Biochemist: How does a small protein hold on to a surface where acidic, basic and aromatic side chains are mixed together, mostly on loops? It has to cover the oily patches without stranding a charge away from water. Our target is a DUF1868 domain-containing protein from Alphaproteobacteria: MATFRPDPMRFLTGADAETSRPKAISDPGQGGKFTPNGEVLPFPGNTVLCHIDPASDVHAALCDMQDEIRQSGFGALFTYLPPASLHMTVFQGIAPDERNWPADIPVEATRDEVTAAFRQRLDGQDLPSTRRVCARGLYGGHSLTLEGADEIEEARLRATRVSLRELTGLRQDHFDTYTFHVTLAYLLRWLDVAEAADLLSFSDELFARYADRLAVIELGPLELCTFEHMHHFEPVAYLTRAASS

The starting design is a 68-residue minibinder: MSVDDIMEELKDKYGGPDEDEKKEVLDYLKENYGFDFYSKIDYSDMSNDDFWKDIKKLLRDIFQSPFI

This is the structural model for those sequences.
Amino acid sequence: MATFRPDPMRFLTGADAETSRPKAISDPGQGGKFTPNGEVLPFPGNTVLCHIDPASDVHAALCDMQDEIRQSGFGALFTYLPPASLHMTVFQGIAPDERNWPADIPVEATRDEVTAAFRQRLDGQDLPSTRRVCARGLYGGHSLTLEGADEIEEARLRATRVSLRELTGLRQDHFDTYTFHVTLAYLLRWLDVAEAADLLSFSDELFARYADRLAVIELGPLELCTFEHMHHFEPVAYLTRAASS
Amino acid sequence: MSVDDIMEELKDKYGGPDEDEKKEVLDYLKENYGFDFYSKIDYSDMSNDDFWKDIKKLLRDIFQSPFI
Repeated sequence: MATFRPDPMRFLTGADAETSRPKAISDPGQGGKFTPNGEVLPFPGNTVLCHIDPASDVHAALCDMQDEIRQSGFGALFTYLPPASLHMTVFQGIAPDERNWPADIPVEATRDEVTAAFRQRLDGQDLPSTRRVCARGLYGGHSLTLEGADEIEEARLRATRVSLRELTGLRQDHFDTYTFHVTLAYLLRWLDVAEAADLLSFSDELFARYADRLAVIELGPLELCTFEHMHHFEPVAYLTRAASS
Repeated sequence: MSVDDIMEELKDKYGGPDEDEKKEVLDYLKENYGFDFYSKIDYSDMSNDDFWKDIKKLLRDIFQSPFI
């Protein structure tokens, strides 16, 4: 089954939205991840991810891409994630959206209680080691899309997601078609068609300049993390051993 | 493709669905788009208007949050 991505022109212009702002953007207390001025908001949850190694050449490339976007004529369209937070999500946990909740855990449980239950269920499980992915493009100027470096690596990532679903009891809306990615930045406002077209051209040119540096990405260990906001993901358990160096 | 395109496709195929046909709508979304809404909608005892409203809301959530 092919991975799902909306048409980036439709996303950037809000063509499928009924809101005046991107879903991630709101005034404080209205459920968004960032204010319209790009200030991070409380957004507590948990997730399973691999951080991008801050010492890696890939991490340096991602930081350089963020800087190029920031310094471009498109820089004010985005709020940028801190370099230390850069990661690839493998399996989303719980967040302020109650529809994505473990079936066997009461809805009144705290994020920390859910996380403790996940940690216990995941302890001692033989999950695949973190492997290799490759970048396929820069979606909408803000999210680097990834897939397994080959069919075996992709199948291993998908099998890991199946194990995590079964162990956590979380059911996700597009589980089989999930697109792996690294978010560099979040869009702050909807664009008109001309702006979006210009941004997409810039996005494609930017990716083309970095593609060789992103052709193979060695994933770090698989982490169960908690977060209070989008700027920091705190590891509470390592679910795989780091590869031998 | 758009949320409205998918909604039009579903309504053309399933019109005013009964309870069994609401299950078929969920099956169709999973089989043709990979969208698994079974745990998000309790379609028993739901009016057709509420059913379509909830389907559209779920589709918009996916389309507005393509990543993360």

Structural biologist: Every structure and every shift in binding here is computed rather than measured. At the start, binder F35, I62 and F63 gather around target F4, and binder F67 lies against target Y139 and H181. Binder D36 and K40 form salt bridges with target R171 and D173, respectively.

Biochemist: Would S39Y hurt how this binder sticks to the target?

Structural biologist: Yes, it's predicted to hurt badly. The loop serine only grazes target R171. With the much larger tyrosine there is no reliable model of the complex, so the cause is unclear. The start remains the running best.

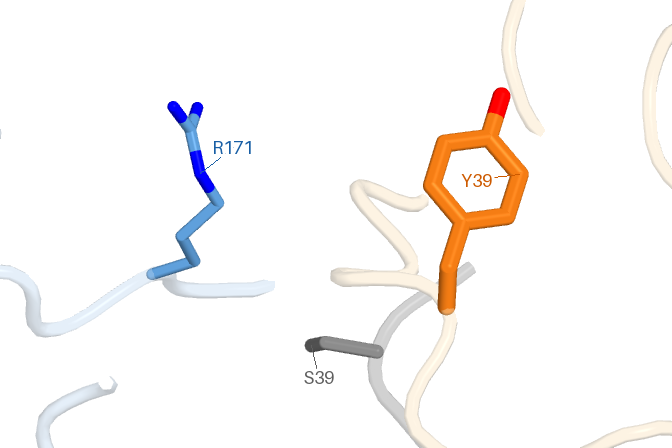
S39Y near target R171, with the old side chain gray, the new one orange and target residues blue. Dashes in these pictures mark polar contacts in a single prediction; the discussion ignores those that don't recur across predictions.

Biochemist: True or false: compared with the running best, I68Q changes binding very little.

Structural biologist: True, as predicted. The terminal isoleucine only brushes target K33, T183, Y186 and their neighbours, and glutamine is similarly loose. Binder F67 loses touch with target R5, apparently at little cost. The change isn't kept.

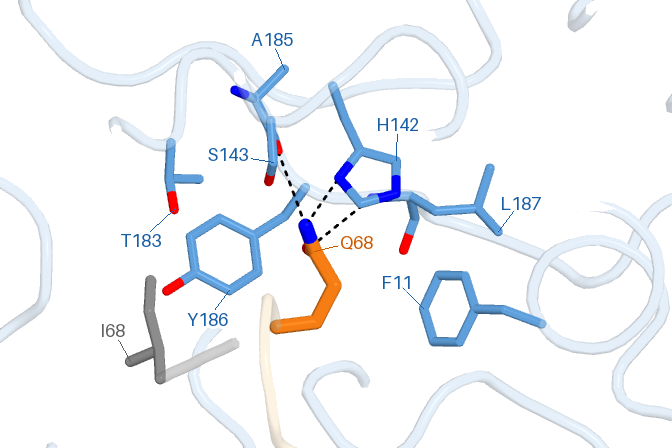
I68Q, with the old binder laid onto the new pose, near target T183, A185 and Y186.

Biochemist: What's the likely effect of R60K?

Structural biologist: Likely a loss in binding. In helix 3, arginine rests against target E18. Lysine keeps that contact and even adds a salt bridge, so the contacts don't explain the loss. R60 stays.

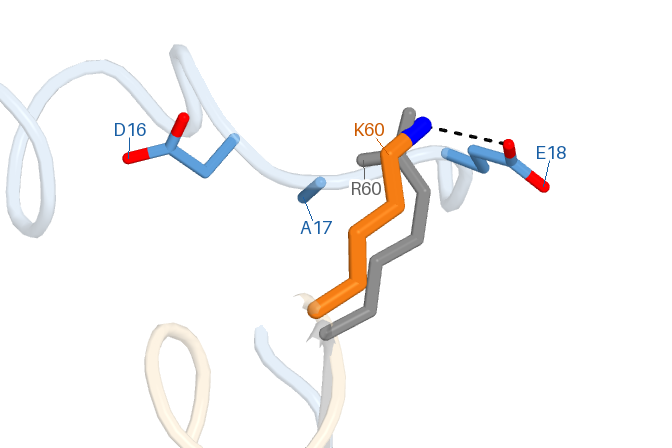
R60K beside target D16, A17 and E18.

Biochemist: Would F37G/F63M/F67L hurt binding?

Structural biologist: Yes, a large loss is predicted. Binder F37 leans on target D173, F63 on target F4, P6 and D16, and F67 on the patch around target Y139. Without these rings the binder can't be placed with confidence. Lost hydrophobic surface may be why, but no single change can be blamed.

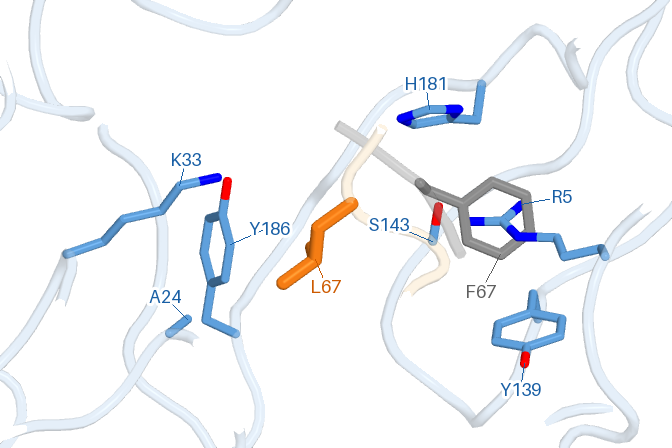
F67L among target R5, Y139, S143 and H181.

Biochemist: True or false: F67D makes little difference to binding.

Structural biologist: True, in the prediction. The ring's broad contact gives way to a salt bridge with target R5 and hydrogen bonds to target H181, T183, K33 and Y186. Binder I68 also settles against target T47, Q92 and F227. These gains seem to offset the missing ring, but bring no advantage, so F67 stays.

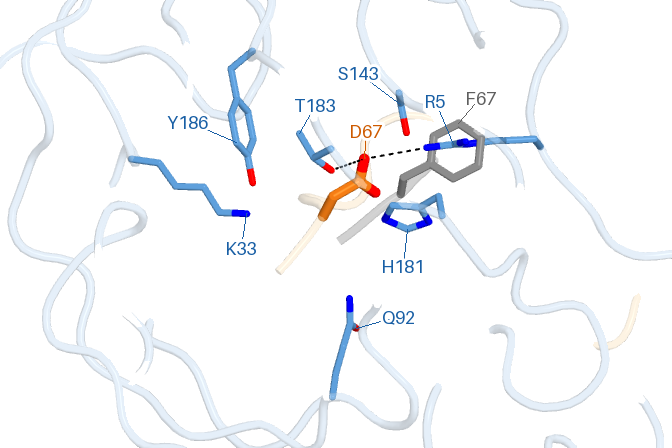
F67D with target R5, K33, H181, T183 and Y186.

Biochemist: What should we expect from F35R?

Structural biologist: Likely a large loss in binding. This loop phenylalanine lies against target F4, and the mutant has no trustworthy bound arrangement. A charged group that needs water is plausibly a poor substitute between these rings.

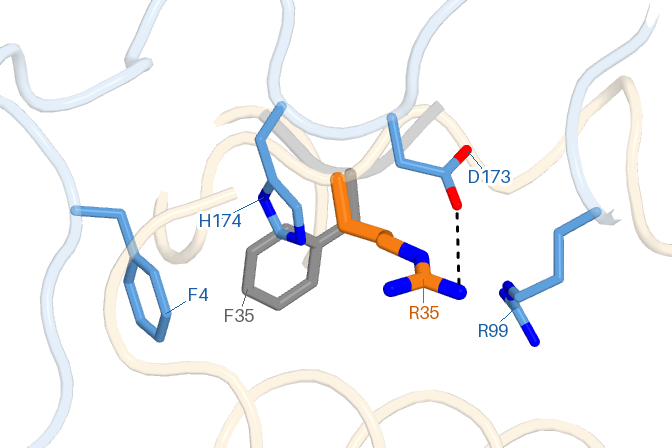
F35R near target F4, R99, D173 and H174.

Biochemist: Would M1R/K57H/F63K weaken the binder's hold?

Structural biologist: Yes, severely, by prediction. Binder M1 and F63 both touch target F4, while binder K57 sits near the like charge of target R99. No dependable pose emerges. Adding charges around F4 may outweigh any relief of repulsion, though the changes aren't separated.

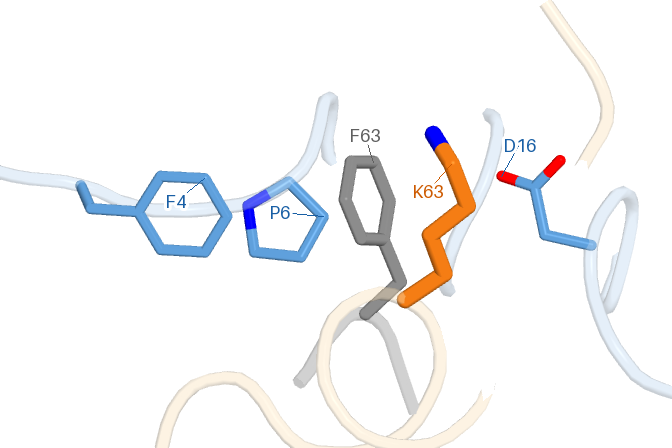
F63K beside target F4, P6 and D16.

Biochemist: True or false: K40T/R60K/Q64F leaves binding much as it is.

Structural biologist: False; predicted binding deteriorates sharply. Binder K40 pairs with target D173, R60 meets target E18, and Q64 lies along target A17 and K23. The mutant's contacts are too uncertain to read. R60K is unfavorable alone, but the further loss can't be apportioned.

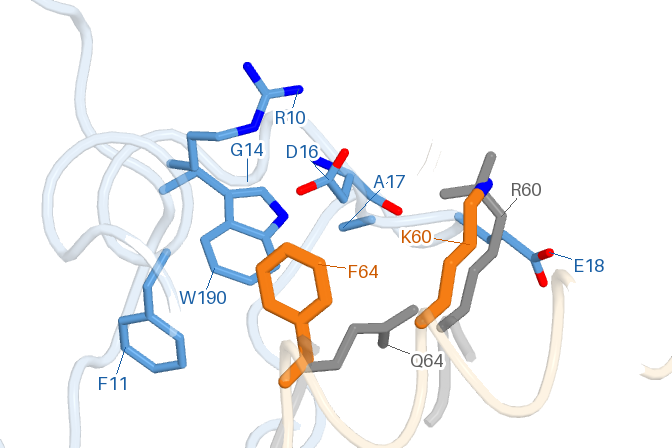
Q64F and R60K near target F11, D16, A17 and E18.

Biochemist: What's the likely effect of K40S?

Structural biologist: Likely a gain in binding. This loop position trades its salt bridge to target D173 for hydrogen bonds to target N100 and D173, still touching target R99, though binder I62 loses contact with D173. Serine may fit better because it offers a hydroxyl without putting positive charge beside R99. This becomes the running best.

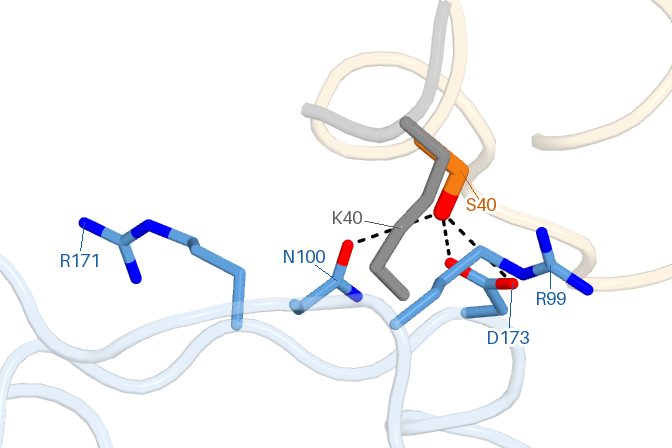
K40S among target R99, N100, R171 and D173.

Biochemist: Would adding S39Y/L58R/I68N hurt?

Structural biologist: No, it's predicted to help, actually. In helix 3, R58 keeps leucine's contact with target R99, despite their like charges, and adds a salt bridge to target D173. Y39 has no lasting partner. N68 gives up the contacts that I68 makes in the running best with target F4, H174 and T179, and binder S40 loses its hydrogen bonds.

Meanwhile, binder Y33 gains contact with target F4 and T177, and binder G34 bonds backbone to backbone with target F175. No one change gets the credit, and Y39, so unfavorable earlier, appears to depend on context. All three join the running best.

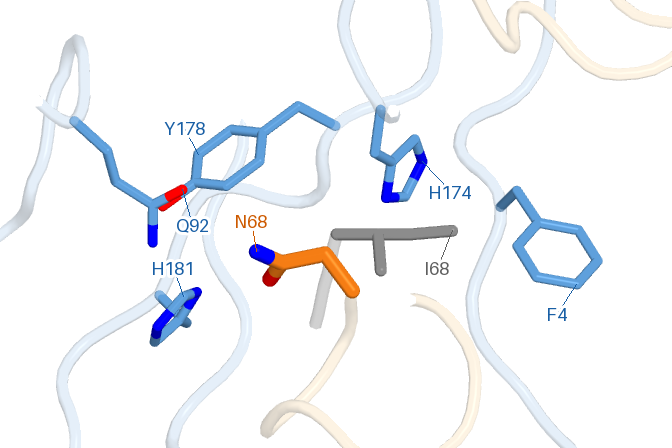
I68N with target F4, Q92, H174 and H181.

Biochemist: True or false: M1P/Y38S/R60V changes binding very little.

Structural biologist: False; computed binding deteriorates. Binder M1 has only a faint contact to lose, but Y38S removes a ring from target R171, and valine can't form the salt bridge R60 now makes with target E18. Binder Y39 and K56 take over those partners, yet binder Y33 and G34 lose their new contacts, which may be the cost. The mutant is dropped.

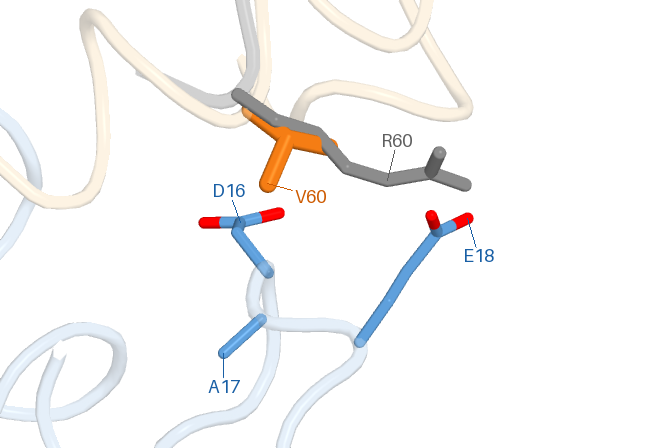
R60V beside target D16, A17 and E18.

Biochemist: What's the likely effect of Y38R/D61E/F63I?

Structural biologist: Likely a large loss in binding. R38 leaves target R171, perhaps repelled. In helix 3, E61 keeps aspartate's salt bridge to target R99 but not to target K23, and I63 no longer reaches target P6. Binder G34 also loses its backbone bonds, and binder Y33 slips off target F4.

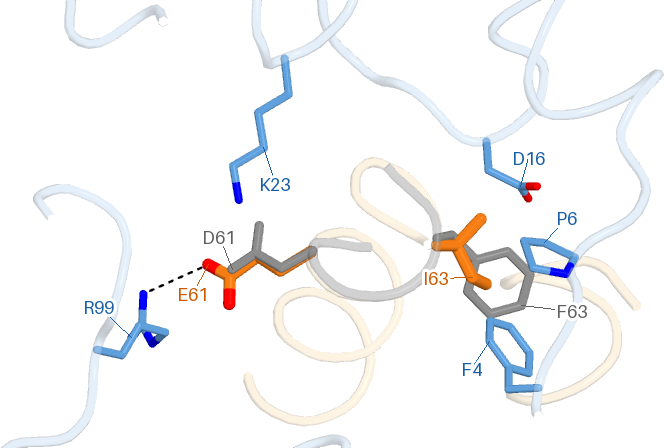
F63I and D61E with target F4, P6, D16, K23 and R99.

Biochemist: Would G34H hurt how it sticks?

Structural biologist: Yes, it's predicted to hurt a great deal. This loop glycine hydrogen-bonds to the backbone of target F175 and D176. Histidine bonds to target H174 instead and leans on target T177, while binder Y33 loses its hold. Glycine probably permits a close approach or backbone shape that histidine can't.

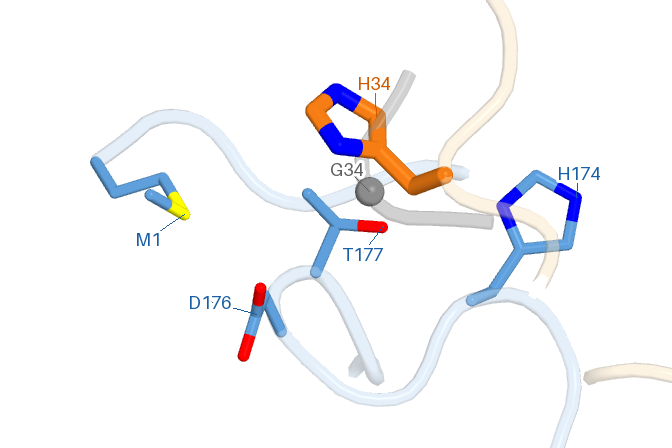
G34H near target H174, D176 and T177.

Biochemist: True or false: S65N has little effect on binding.

Structural biologist: True, as modelled. The loop serine skims target K23, and asparagine makes fuller contact. Touching a flexible lysine may simply be worth little. S65 stays.

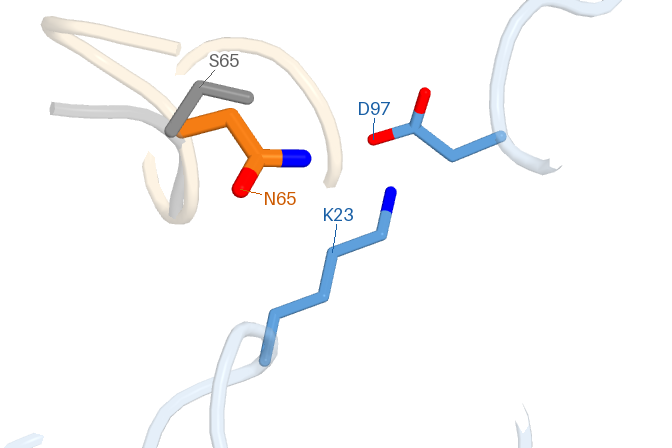
S65N near target K23 and D97.

Biochemist: What's M1P/S47N/W52L likely to do?

Structural biologist: Likely cause a large loss in binding. None of these binder positions grips the target before or after, yet the G34 backbone bonds and the contact of binder Y33 with target F4 vanish. Perhaps W52 in helix 3 supports the binder's own fold, but this mutant doesn't isolate it.

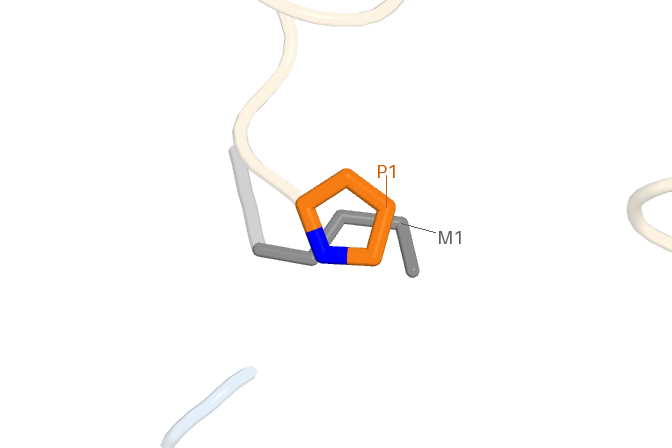
M1P, with no target residue close enough to be drawn.

Biochemist: Would E31N/D61E/F63I hurt?

Structural biologist: Yes, it's predicted to hurt. Position 31 in helix 2 only grazes target M1 either way. E61 again loses target K23 and now sits near the like charge of target D173, while I63 again misses target P6. Both mutants with D61E/F63I fare worse, which casts suspicion on the pair without separating them.

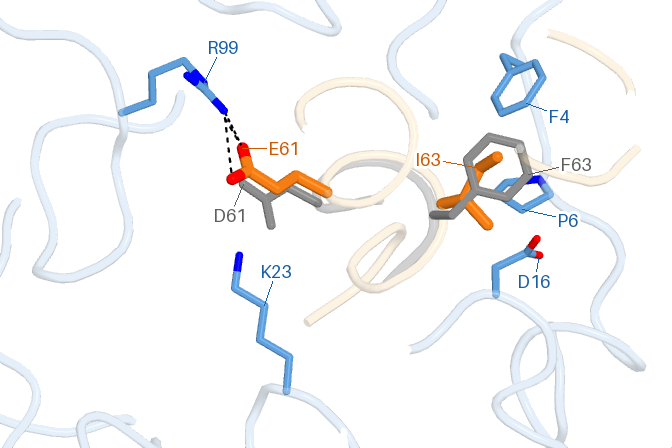
F63I and D61E near target F4, P6, D16, K23 and R99.

Biochemist: True or false: D36E changes binding very little.

Structural biologist: False; predicted binding deteriorates. Glutamate preserves the salt bridge to target R171 and the backbone bond to target D173. But binder G34 loses its backbone bonds and binder Y33 leaves target F4, suggesting that one extra methylene displaces the loop. D36 stays.

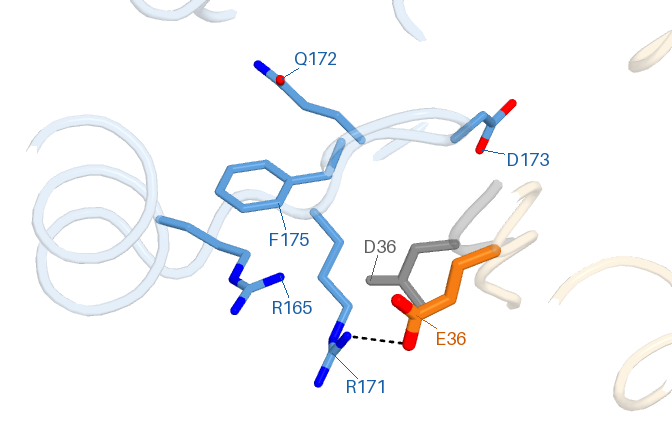
D36E with target R165, R171, D173 and F175.

Biochemist: What's the likely effect of D20E?

Structural biologist: Likely no real change in binding. Neither acid makes a lasting target contact from this loop, and the charge is the same. It isn't kept.

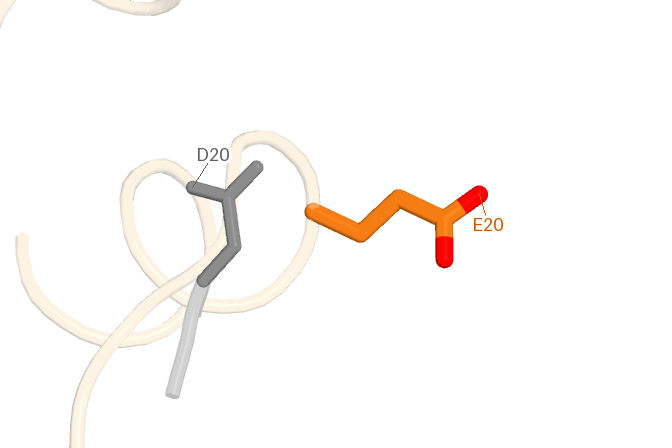
D20E, with the old binder laid onto the new pose and no target residue close enough to be drawn.

Biochemist: Which design is best overall?

Structural biologist: S39Y/K40S/L58R/I68N, which has a confidently modelled interface and is predicted to bind far better than the start: MSVDDIMEELKDKYGGPDEDEKKEVLDYLKENYGFDFYYSIDYSDMSNDDFWKDIKKRLRDIFQSPFN

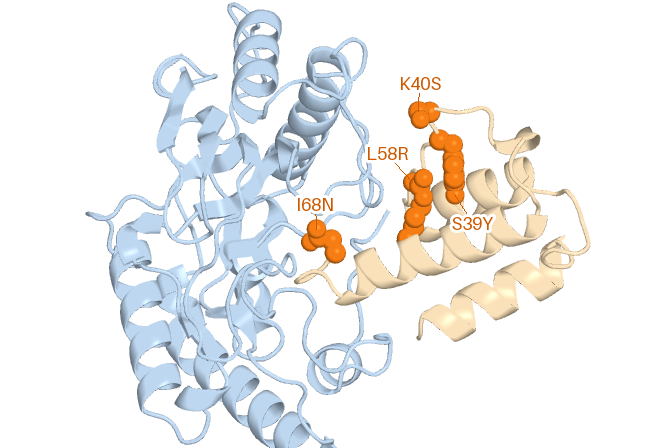
The final complex, with the target pale blue, the binder pale orange and the side chains that differ from the start as orange spheres.

Biochemist: So what does this target want from a binder?

Structural biologist: The predictions favor a loop fitted closely to target residues 171 to 177. That means glycine at binder position 34 for backbone pairing, the short acid D36 against target R171, and probably the ring of Y38 alongside. Around target F4 they favor aromatic or hydrophobic side chains: binder Y33, F35, I62 and F63.

Helix 3 supplies complementary charges, with binder R58 facing target D173, R60 facing target E18, and D61 facing target K23 and R99, though only R60 is changed on its own. Serine is preferred to lysine at binder position 40. The tail is more forgiving, with either a ring or an acid tolerated at 67 in the starting design.

The predictions argue against positive charges at binder positions 35 and 63, bulk at 34, and assuming that conservative swaps such as D36E or R60K, or changes away from the interface, come free.